Substitutions in a minibinder against a HAD-superfamily hydrolase

Our target is a Herpetosiphon HAD-superfamily hydrolase, subfamily IA, variant 3, or possibly one domain of it.

Target sequence: MTQAILFDWGGVFNPQHESLDGYRSIAQRYGHSAESLYALLYNGDEWRQARIGELTSQAYWSSMQQKLGVTGELANFMGELFAGEQLNQQMIRIAQVLHRRYRTGLLSNALDDLETILERWQVANLFDVVINSARVGVAKPNPHAFELAVAALGVQIRDIIFIDDKLRNVLAARAFGLPTVHFTTTTALIDELGTLGVLKPHERAMLREEL

Starting binder: MPDFKKGFDPEDKRIMKRALRWWGKLIDKPTARRYERFMRLLRRLLRRAKRKGNREAEKFLEQLMRYARDKYRRR

Backbone model:
Amino acid sequence: MTQAILFDWGGVFNPQHESLDGYRSIAQRYGHSAESLYALLYNGDEWRQARIGELTSQAYWSSMQQKLGVTGELANFMGELFAGEQLNQQMIRIAQVLHRRYRTGLLSNALDDLETILERWQVANLFDVVINSARVGVAKPNPHAFELAVAALGVQIRDIIFIDDKLRNVLAARAFGLPTVHFTTTTALIDELGTLGVLKPHERAMLREEL
Amino acid sequence: MPDFKKGFDPEDKRIMKRALRWWGKLIDKPTARRYERFMRLLRRLLRRAKRKGNREAEKFLEQLMRYARDKYRRR
């Protein structure tokens, strides 16, 4: 019987900057393709260091600013880079419904500013526990990341449903033994959670109407 | 949810754990050696699953190996 829901952050609650399409317009302003900008930001050694706490988010973004040739205050660069960022309001509503009945957690490959971001968006209260890779020094799909999240939730692994949009994390979580829903759309998630008995029929109907 | 690991003995569990650690290393620094270490462990699990007739594990491991080939054999 499900007792806890474990969420990813990026691509689930913040979808636009986790896809190549989300980077296309921004990339052109910096003289990059979407692919090259994404690779600069997320496929390099500095990202790997920062996401396990070996480099601060401030140092990381300053280095990215320098590599992109953008002068001026770091805050202005970051404001420009993330100007179109919006949270997935439908996912926030789903998380609110689930948080009333289940223990909730966040397991995110993120930088040391994740918790500040959650407070800024006023969504930190949706999660009973947050496992931030930059704080714990280990990132998905390393099995230790899943071990830490399971321990923090304090329930049996079979009683957790993990939700992540990245196929590598979905496959790794399943290989670890963590029941996992591959997130695509909120509609598909609502339907899958209803099929699993995680959402009651009334909750499923209500959430579908709000879409 | 189906639990393909229900048929895993202690050695299968140890091999899977090791494979996941190598996968983490492969993501952190994609090299041919890390790819081959990861794939070797998955192939070992697949052979063991086939010997035991664990069809759910076979299906999952084939999916994971296809994903890994598509992701990490590209240059």

Every structure and binding change here comes from a computational model, and none is measured.

1. Our first candidate changes binder Lys5 to Tyr, Met16 to Val and Phe60 to Trp, and is predicted to bind far less tightly than the start. It cannot be placed reliably on the target. All three original residues touch target Ala175, so that patch may be disturbed, but we cannot blame any one substitution. The start remains the parent, our best design so far.

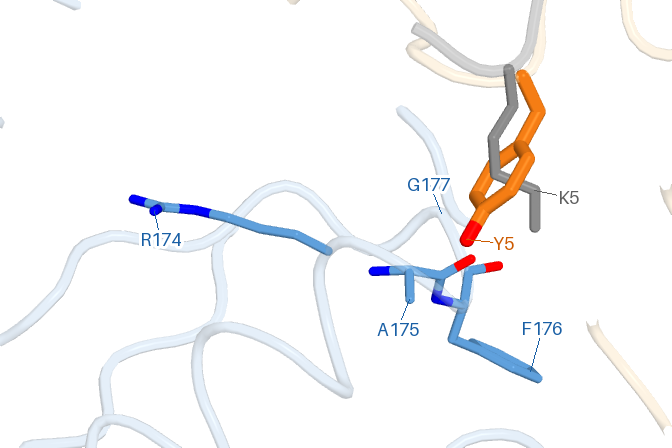
Lys5 to Tyr is overlaid on the parent's pose near target Ala175 and Phe176, with the old side chain gray, the new one orange and target residues blue. Only one of the repeated predictions is pictured each time, with dashes for its possible hydrogen bonds; the text goes by what most predictions agree on, which may be fewer bonds.

2. Relative to the parent, binder Phe4 to Val makes the predicted interaction stronger. Either side chain rests against target Arg174 from this loop position. Elsewhere, among other gains and losses, binder Trp23 adds a hydrogen bond to the backbone of target Arg168, so the smaller residue may let the binder settle differently. We carry Val4 forward.

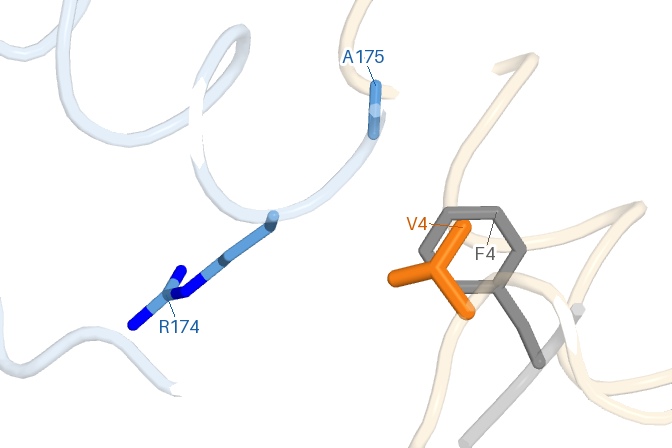
Phe4 to Val is shown beside target Arg174 and Ala175.

3. Changing binder Met1 to Trp, Phe60 to Trp and Gln63 to Trp appears highly detrimental to predicted binding. In the parent, Met1 lies against target Pro179, Thr180 and Leu196, and the other two meet target Leu171. Three large rings may crowd these surfaces, but we have no trustworthy structure to check.

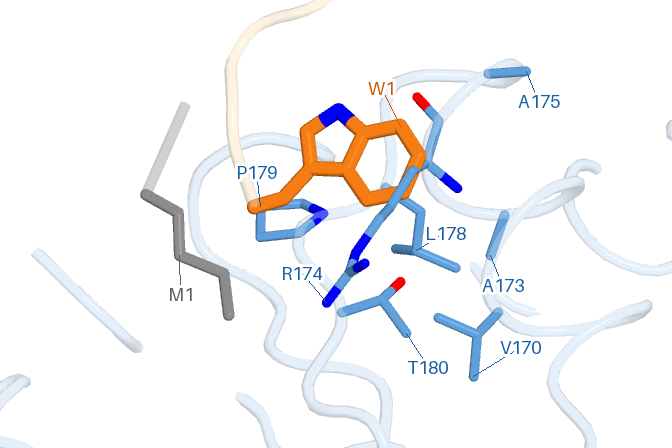
Met1 to Trp is overlaid on the parent's pose near target Pro179 and Thr180.

4. Gln63 to Arg, placed in the parent's third helix, shifts computed binding sharply for the worse. The arginine still touches target Leu171, but brings a positive charge close to target Arg174. Repulsion is a likely explanation.

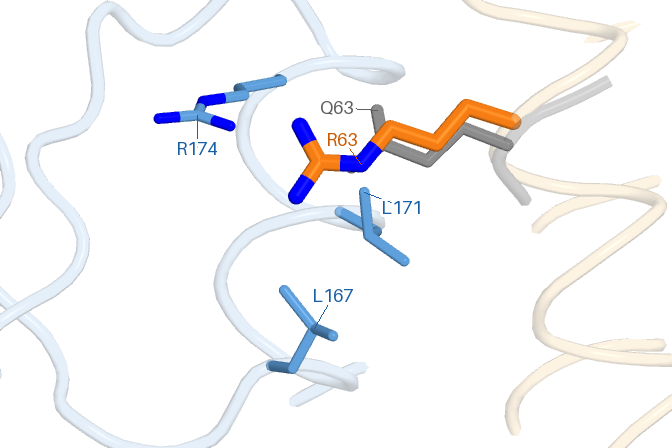
Gln63 to Arg is shown with target Leu167, Leu171 and Arg174.

5. With binder Lys29 to Arg, predicted affinity is higher than the parent's. The loop lysine has no lasting partner, whereas arginine forms a salt bridge with target Asp45. That pairing presumably outweighs the nearby positive charge of target Arg48. Arg29 joins the parent.

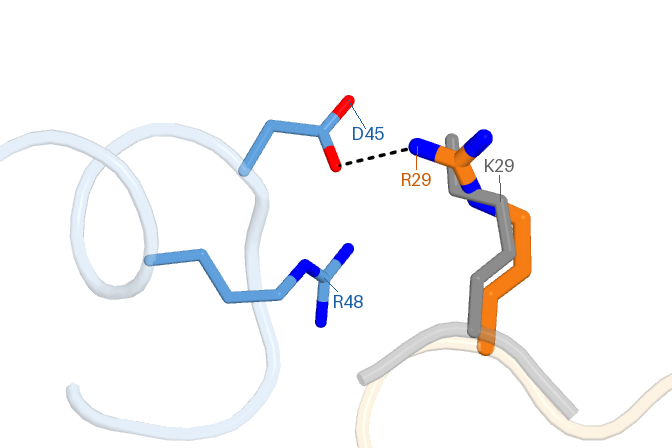
Lys29 to Arg is shown with target Asp45 and Arg48.

6. In this binder, Leu42 to Ala boosts modelled binding. Neither residue makes steady contact with the target from this spot in the second helix. Elsewhere, binder Lys5 regains a hydrogen bond to the backbone of target Ala175, while binder Lys17 loses a salt bridge to target Glu147. Such mixed shifts do not clearly explain the gain. We keep Ala42.

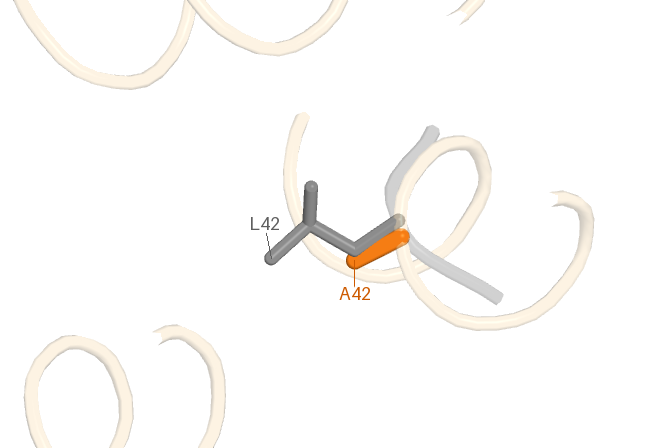
Leu42 to Ala is shown with no target residue close enough to draw.

7. Taken alone, binder Val4 to Glu is expected to loosen binding. We might imagine glutamate pairing with target Arg174, but it finds no stable partner, and valine's contact there disappears. Binder Met1 also leaves target Leu196. A small nonpolar residue seems to seat this loop better.

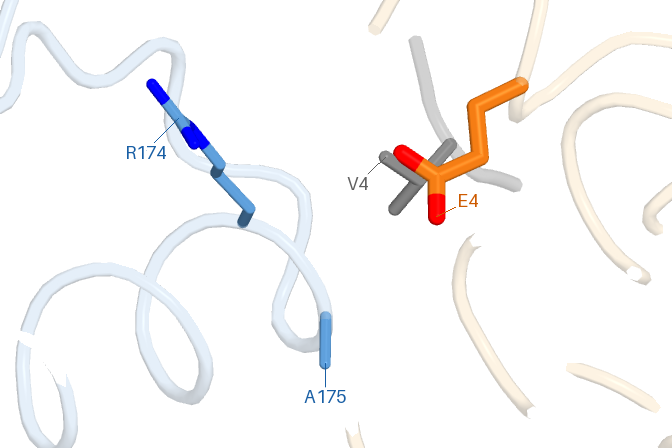
Val4 to Glu is shown near target Arg174 and Ala175.

8. Relative to the parent, binder Val4 to Phe, Gln63 to Gly and Tyr67 to Arg make the predicted interaction much weaker. No dependable placement emerges. Glycine can destabilize a helix, and arginine might repel target Arg168, but this candidate cannot separate those possibilities.

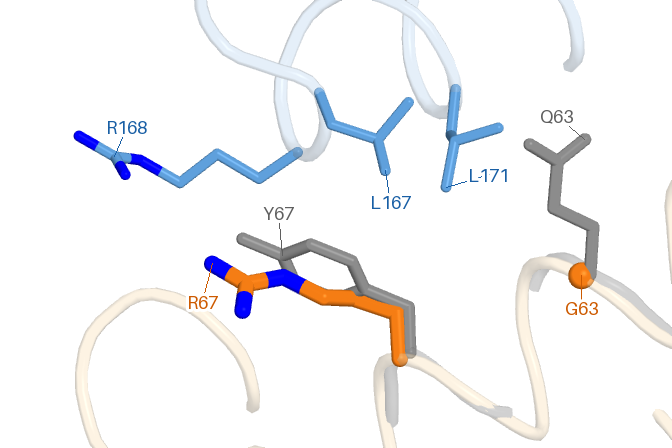
Tyr67 to Arg and Gln63 to Gly are overlaid on the parent's pose near target Leu167, Arg168 and Leu171.

9. Combining binder Met1 to Glu, Met16 to Trp and Arg29 to Lys appears very harmful to computed binding. The lysine keeps the bridge to target Asp45, and the tryptophan adds a hydrogen bond to the backbone of target Ala175. The glutamate, however, only grazes target Pro179 and Thr180, and binder Val4 and Lys5 lose contacts too. Loosening of that opening loop may dominate.

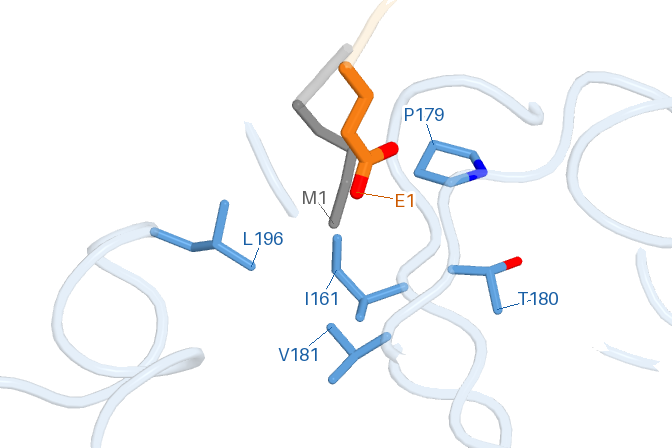
Met1 to Glu is shown with target Pro179, Thr180 and Leu196.

10. Val4 to Phe, Glu58 to Ile and Tyr67 to Phe, placed in the parent, shift predicted binding very unfavorably. Both phenylalanines keep their predecessors' partners, and position 58 stays off the interface. Binder Lys5 loses its packing against target Ala175, which hardly explains so large a drop. Restoring Phe4 undoes an earlier gain, but its share here is unknown.

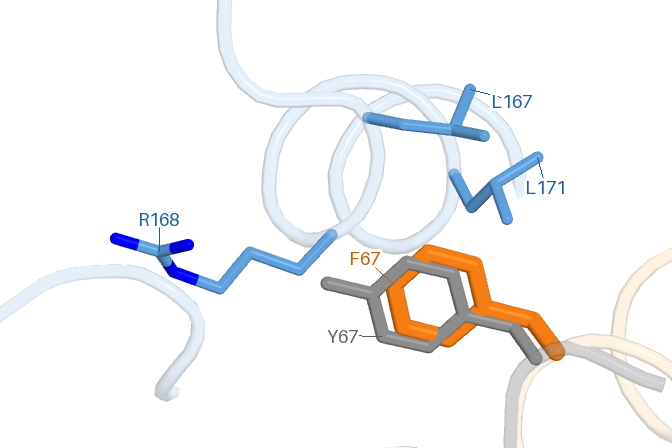
Tyr67 to Phe is shown with target Leu167, Arg168 and Leu171.

11. With binder Tyr67 to Glu, expected affinity is far lower than the parent's. Tyrosine lies across target Leu167, Arg168 and Leu171. Glutamate keeps the leucines but loses the arginine despite their opposite charges, suggesting that broad packing matters more here than charge.

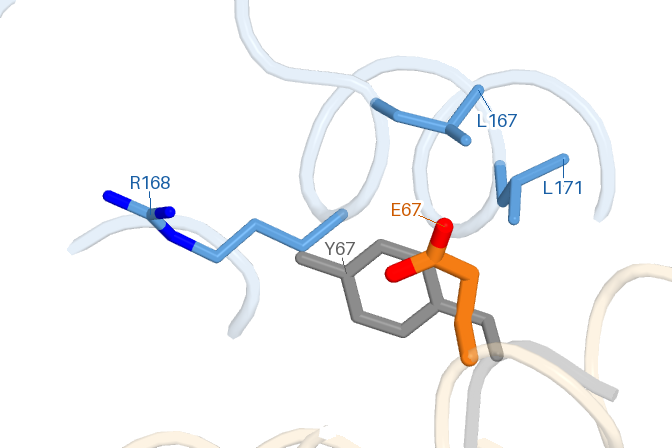
Tyr67 to Glu is shown beside target Leu167, Arg168 and Leu171.

12. In this binder, Lys5 to Gly reduces predicted binding. Lysine makes hydrogen bonds to the backbone of target Ala175 and Phe176, and glycine holds on to neither. Losing these bonds, perhaps with added loop flexibility, could account for the drop.

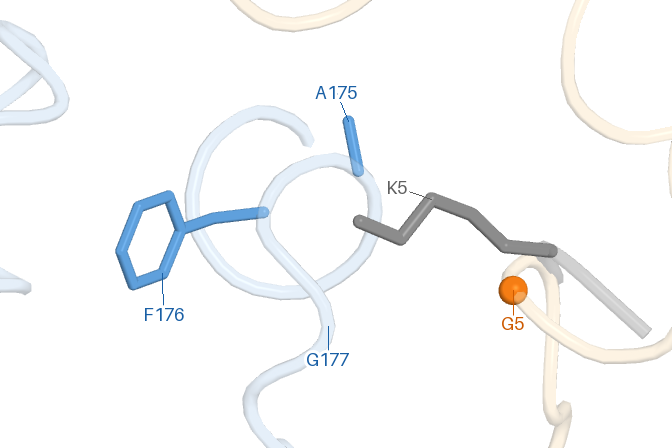
Lys5 to Gly is shown with target Ala175, Phe176 and Gly177.

13. Taken together, binder Met16 to Arg, Asp28 to Gly and Phe60 to Val are predicted to loosen binding greatly. The binder sits differently, with its new arginine bridging to target Glu147. Gone are the aspartate's bridges to target Arg48 and Arg51, and the ring's packing against target Leu171, Arg174 and Ala175. Removing several anchors at once may explain the move.

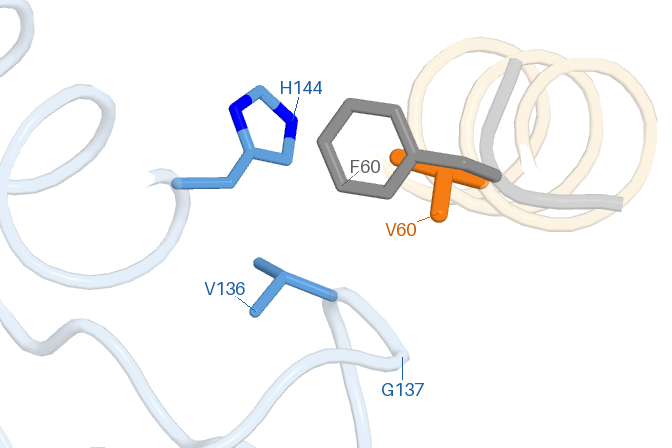
Phe60 to Val is shown near target Val136, Gly137 and His144, with the parent overlaid on the new pose.

14. Relative to the parent, binder Tyr67 to Asn makes the modelled interaction far weaker. The binder's placement becomes uncertain. A short polar side chain probably cannot cover the stretch of target helix that tyrosine spans.

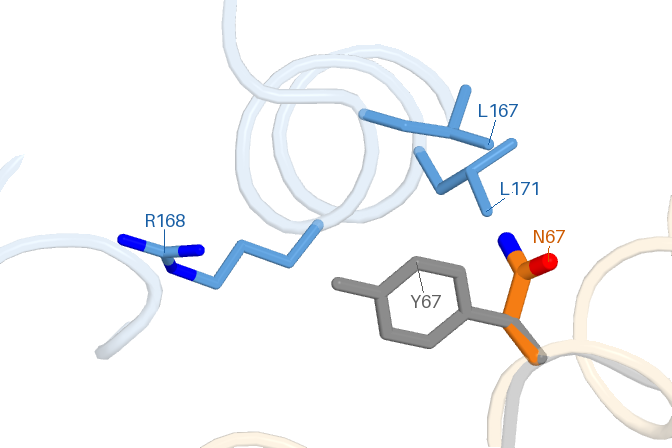
Tyr67 to Asn is overlaid on the parent's pose near target Leu167, Arg168 and Leu171.

15. Trp23 to Leu, in the binder's first helix, appears severely detrimental to predicted binding. Tryptophan touches target Pro141, Arg168 and Leu171 and hydrogen-bonds to that arginine's backbone. We get no reliable complex with leucine, perhaps because its side chain offers neither a ring nor a hydrogen-bond donor.

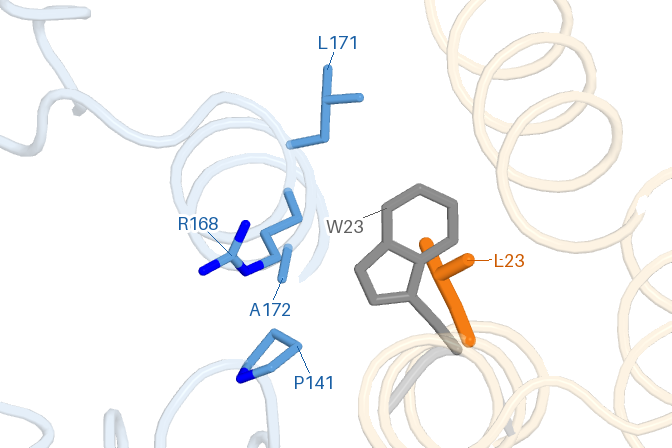
Trp23 to Leu is overlaid on the parent's pose near target Pro141, Arg168 and Leu171.

16. Leu20 to Phe, placed in the parent's first helix, shifts computed binding steeply downward. Leucine nestles among target Pro143, Ala172, Ala175 and Phe176, while phenylalanine keeps only the alanines. Binder Met16, Trp23 and Ile27 each lose a contact too, as though the larger ring pushes the helix out of place.

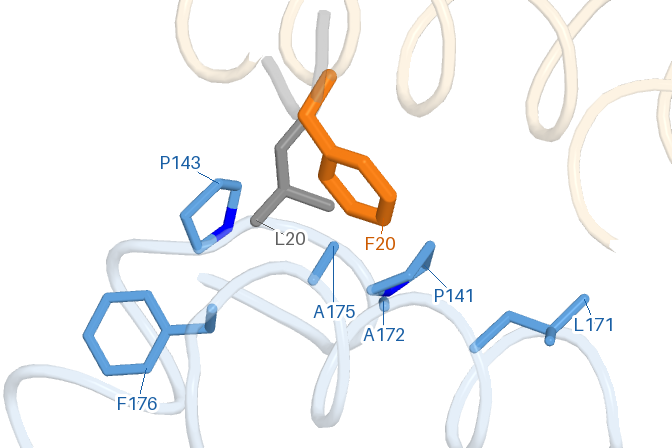
Leu20 to Phe is shown with target Pro143, Ala172, Ala175 and Phe176.

17. With binder Trp23 to Tyr, Lys25 to Leu and Lys71 to Tyr, predicted affinity is higher than the parent's. Binder Tyr23 preserves the hydrogen bond to the backbone of target Arg168 and trades contact with target Leu171 for Ala172, consistent with a need for a ring and a donor. The other two positions make no steady target contact, yet we cannot assign the credit. All three go forward.

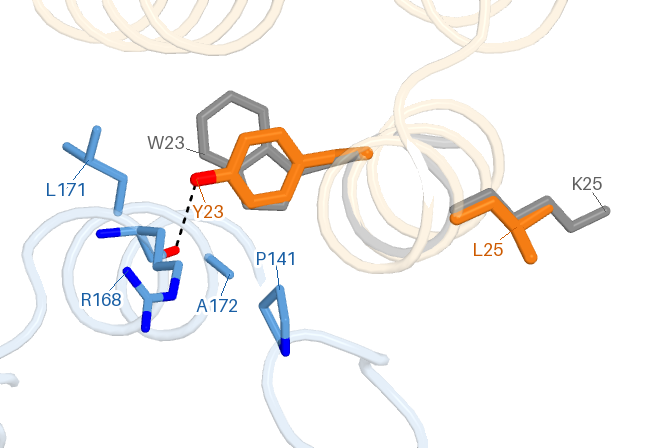
Trp23 to Tyr and Lys25 to Leu are shown with target Pro141, Arg168, Leu171 and Ala172.

18. In this binder, Tyr67 to Arg greatly reduces predicted binding, so the parent stays. No convincing bound arrangement appears. As with glutamate and asparagine, the missing ring is a plausible cause, and repulsion from target Arg168 may add to it.

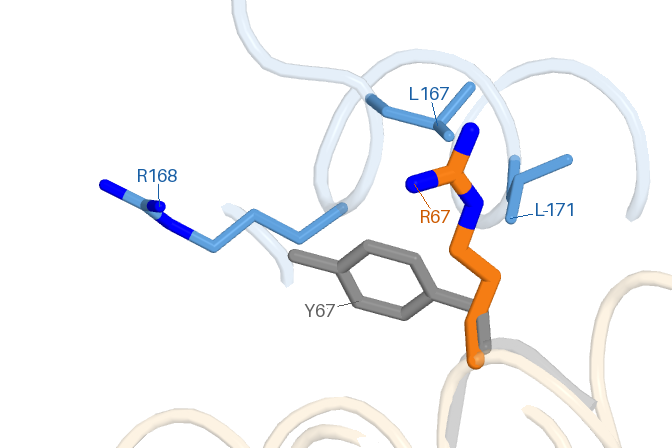
Tyr67 to Arg is overlaid on the parent's pose near target Leu167, Arg168 and Leu171.

Candidate 17 is the best overall, with a confidently modelled interface and far better predicted binding than the start. It carries Phe4 to Val, Trp23 to Tyr, Lys25 to Leu, Lys29 to Arg, Leu42 to Ala and Lys71 to Tyr.

Final binder: MPDVKKGFDPEDKRIMKRALRWYGLLIDRPTARRYERFMRLARRLLRRAKRKGNREAEKFLEQLMRYARDYYRRR

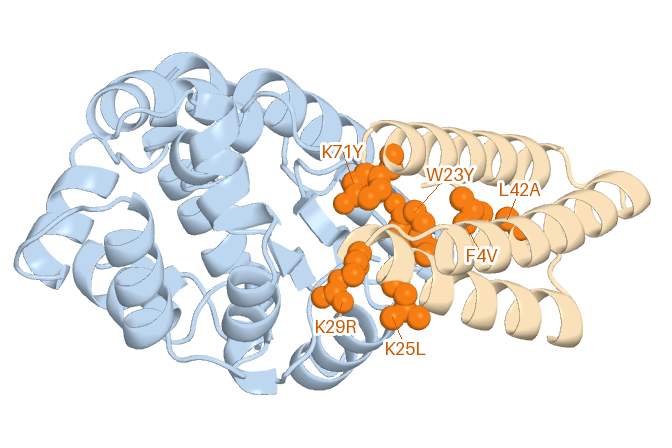
The final complex shows the target in pale blue, the binder in pale orange, and side chains that differ from the start as orange spheres.

So what does this target want? The predictions favor closely fitted, mostly nonpolar packing along the target helix from Leu167 to Phe176. On the binder, that means leucine at 20, an aromatic hydrogen-bond donor at 23 and tyrosine at 67. Binder Met1, Met16 and Phe60 supply further packing, though we only see them changed in combination.

Around that core, the predictions favor a binder with compact Val4, hydrogen-bonding Lys5 and neutral Gln63, and with Asp28 and Arg29 pairing with target Arg51 and Asp45 respectively. Binder Ala42 helps for reasons that remain unclear. The predicted changes to avoid are a bulky ring at 20, positive charge at 63, glutamate at 4, glycine at 5, and loss of the ring at 23 or 67.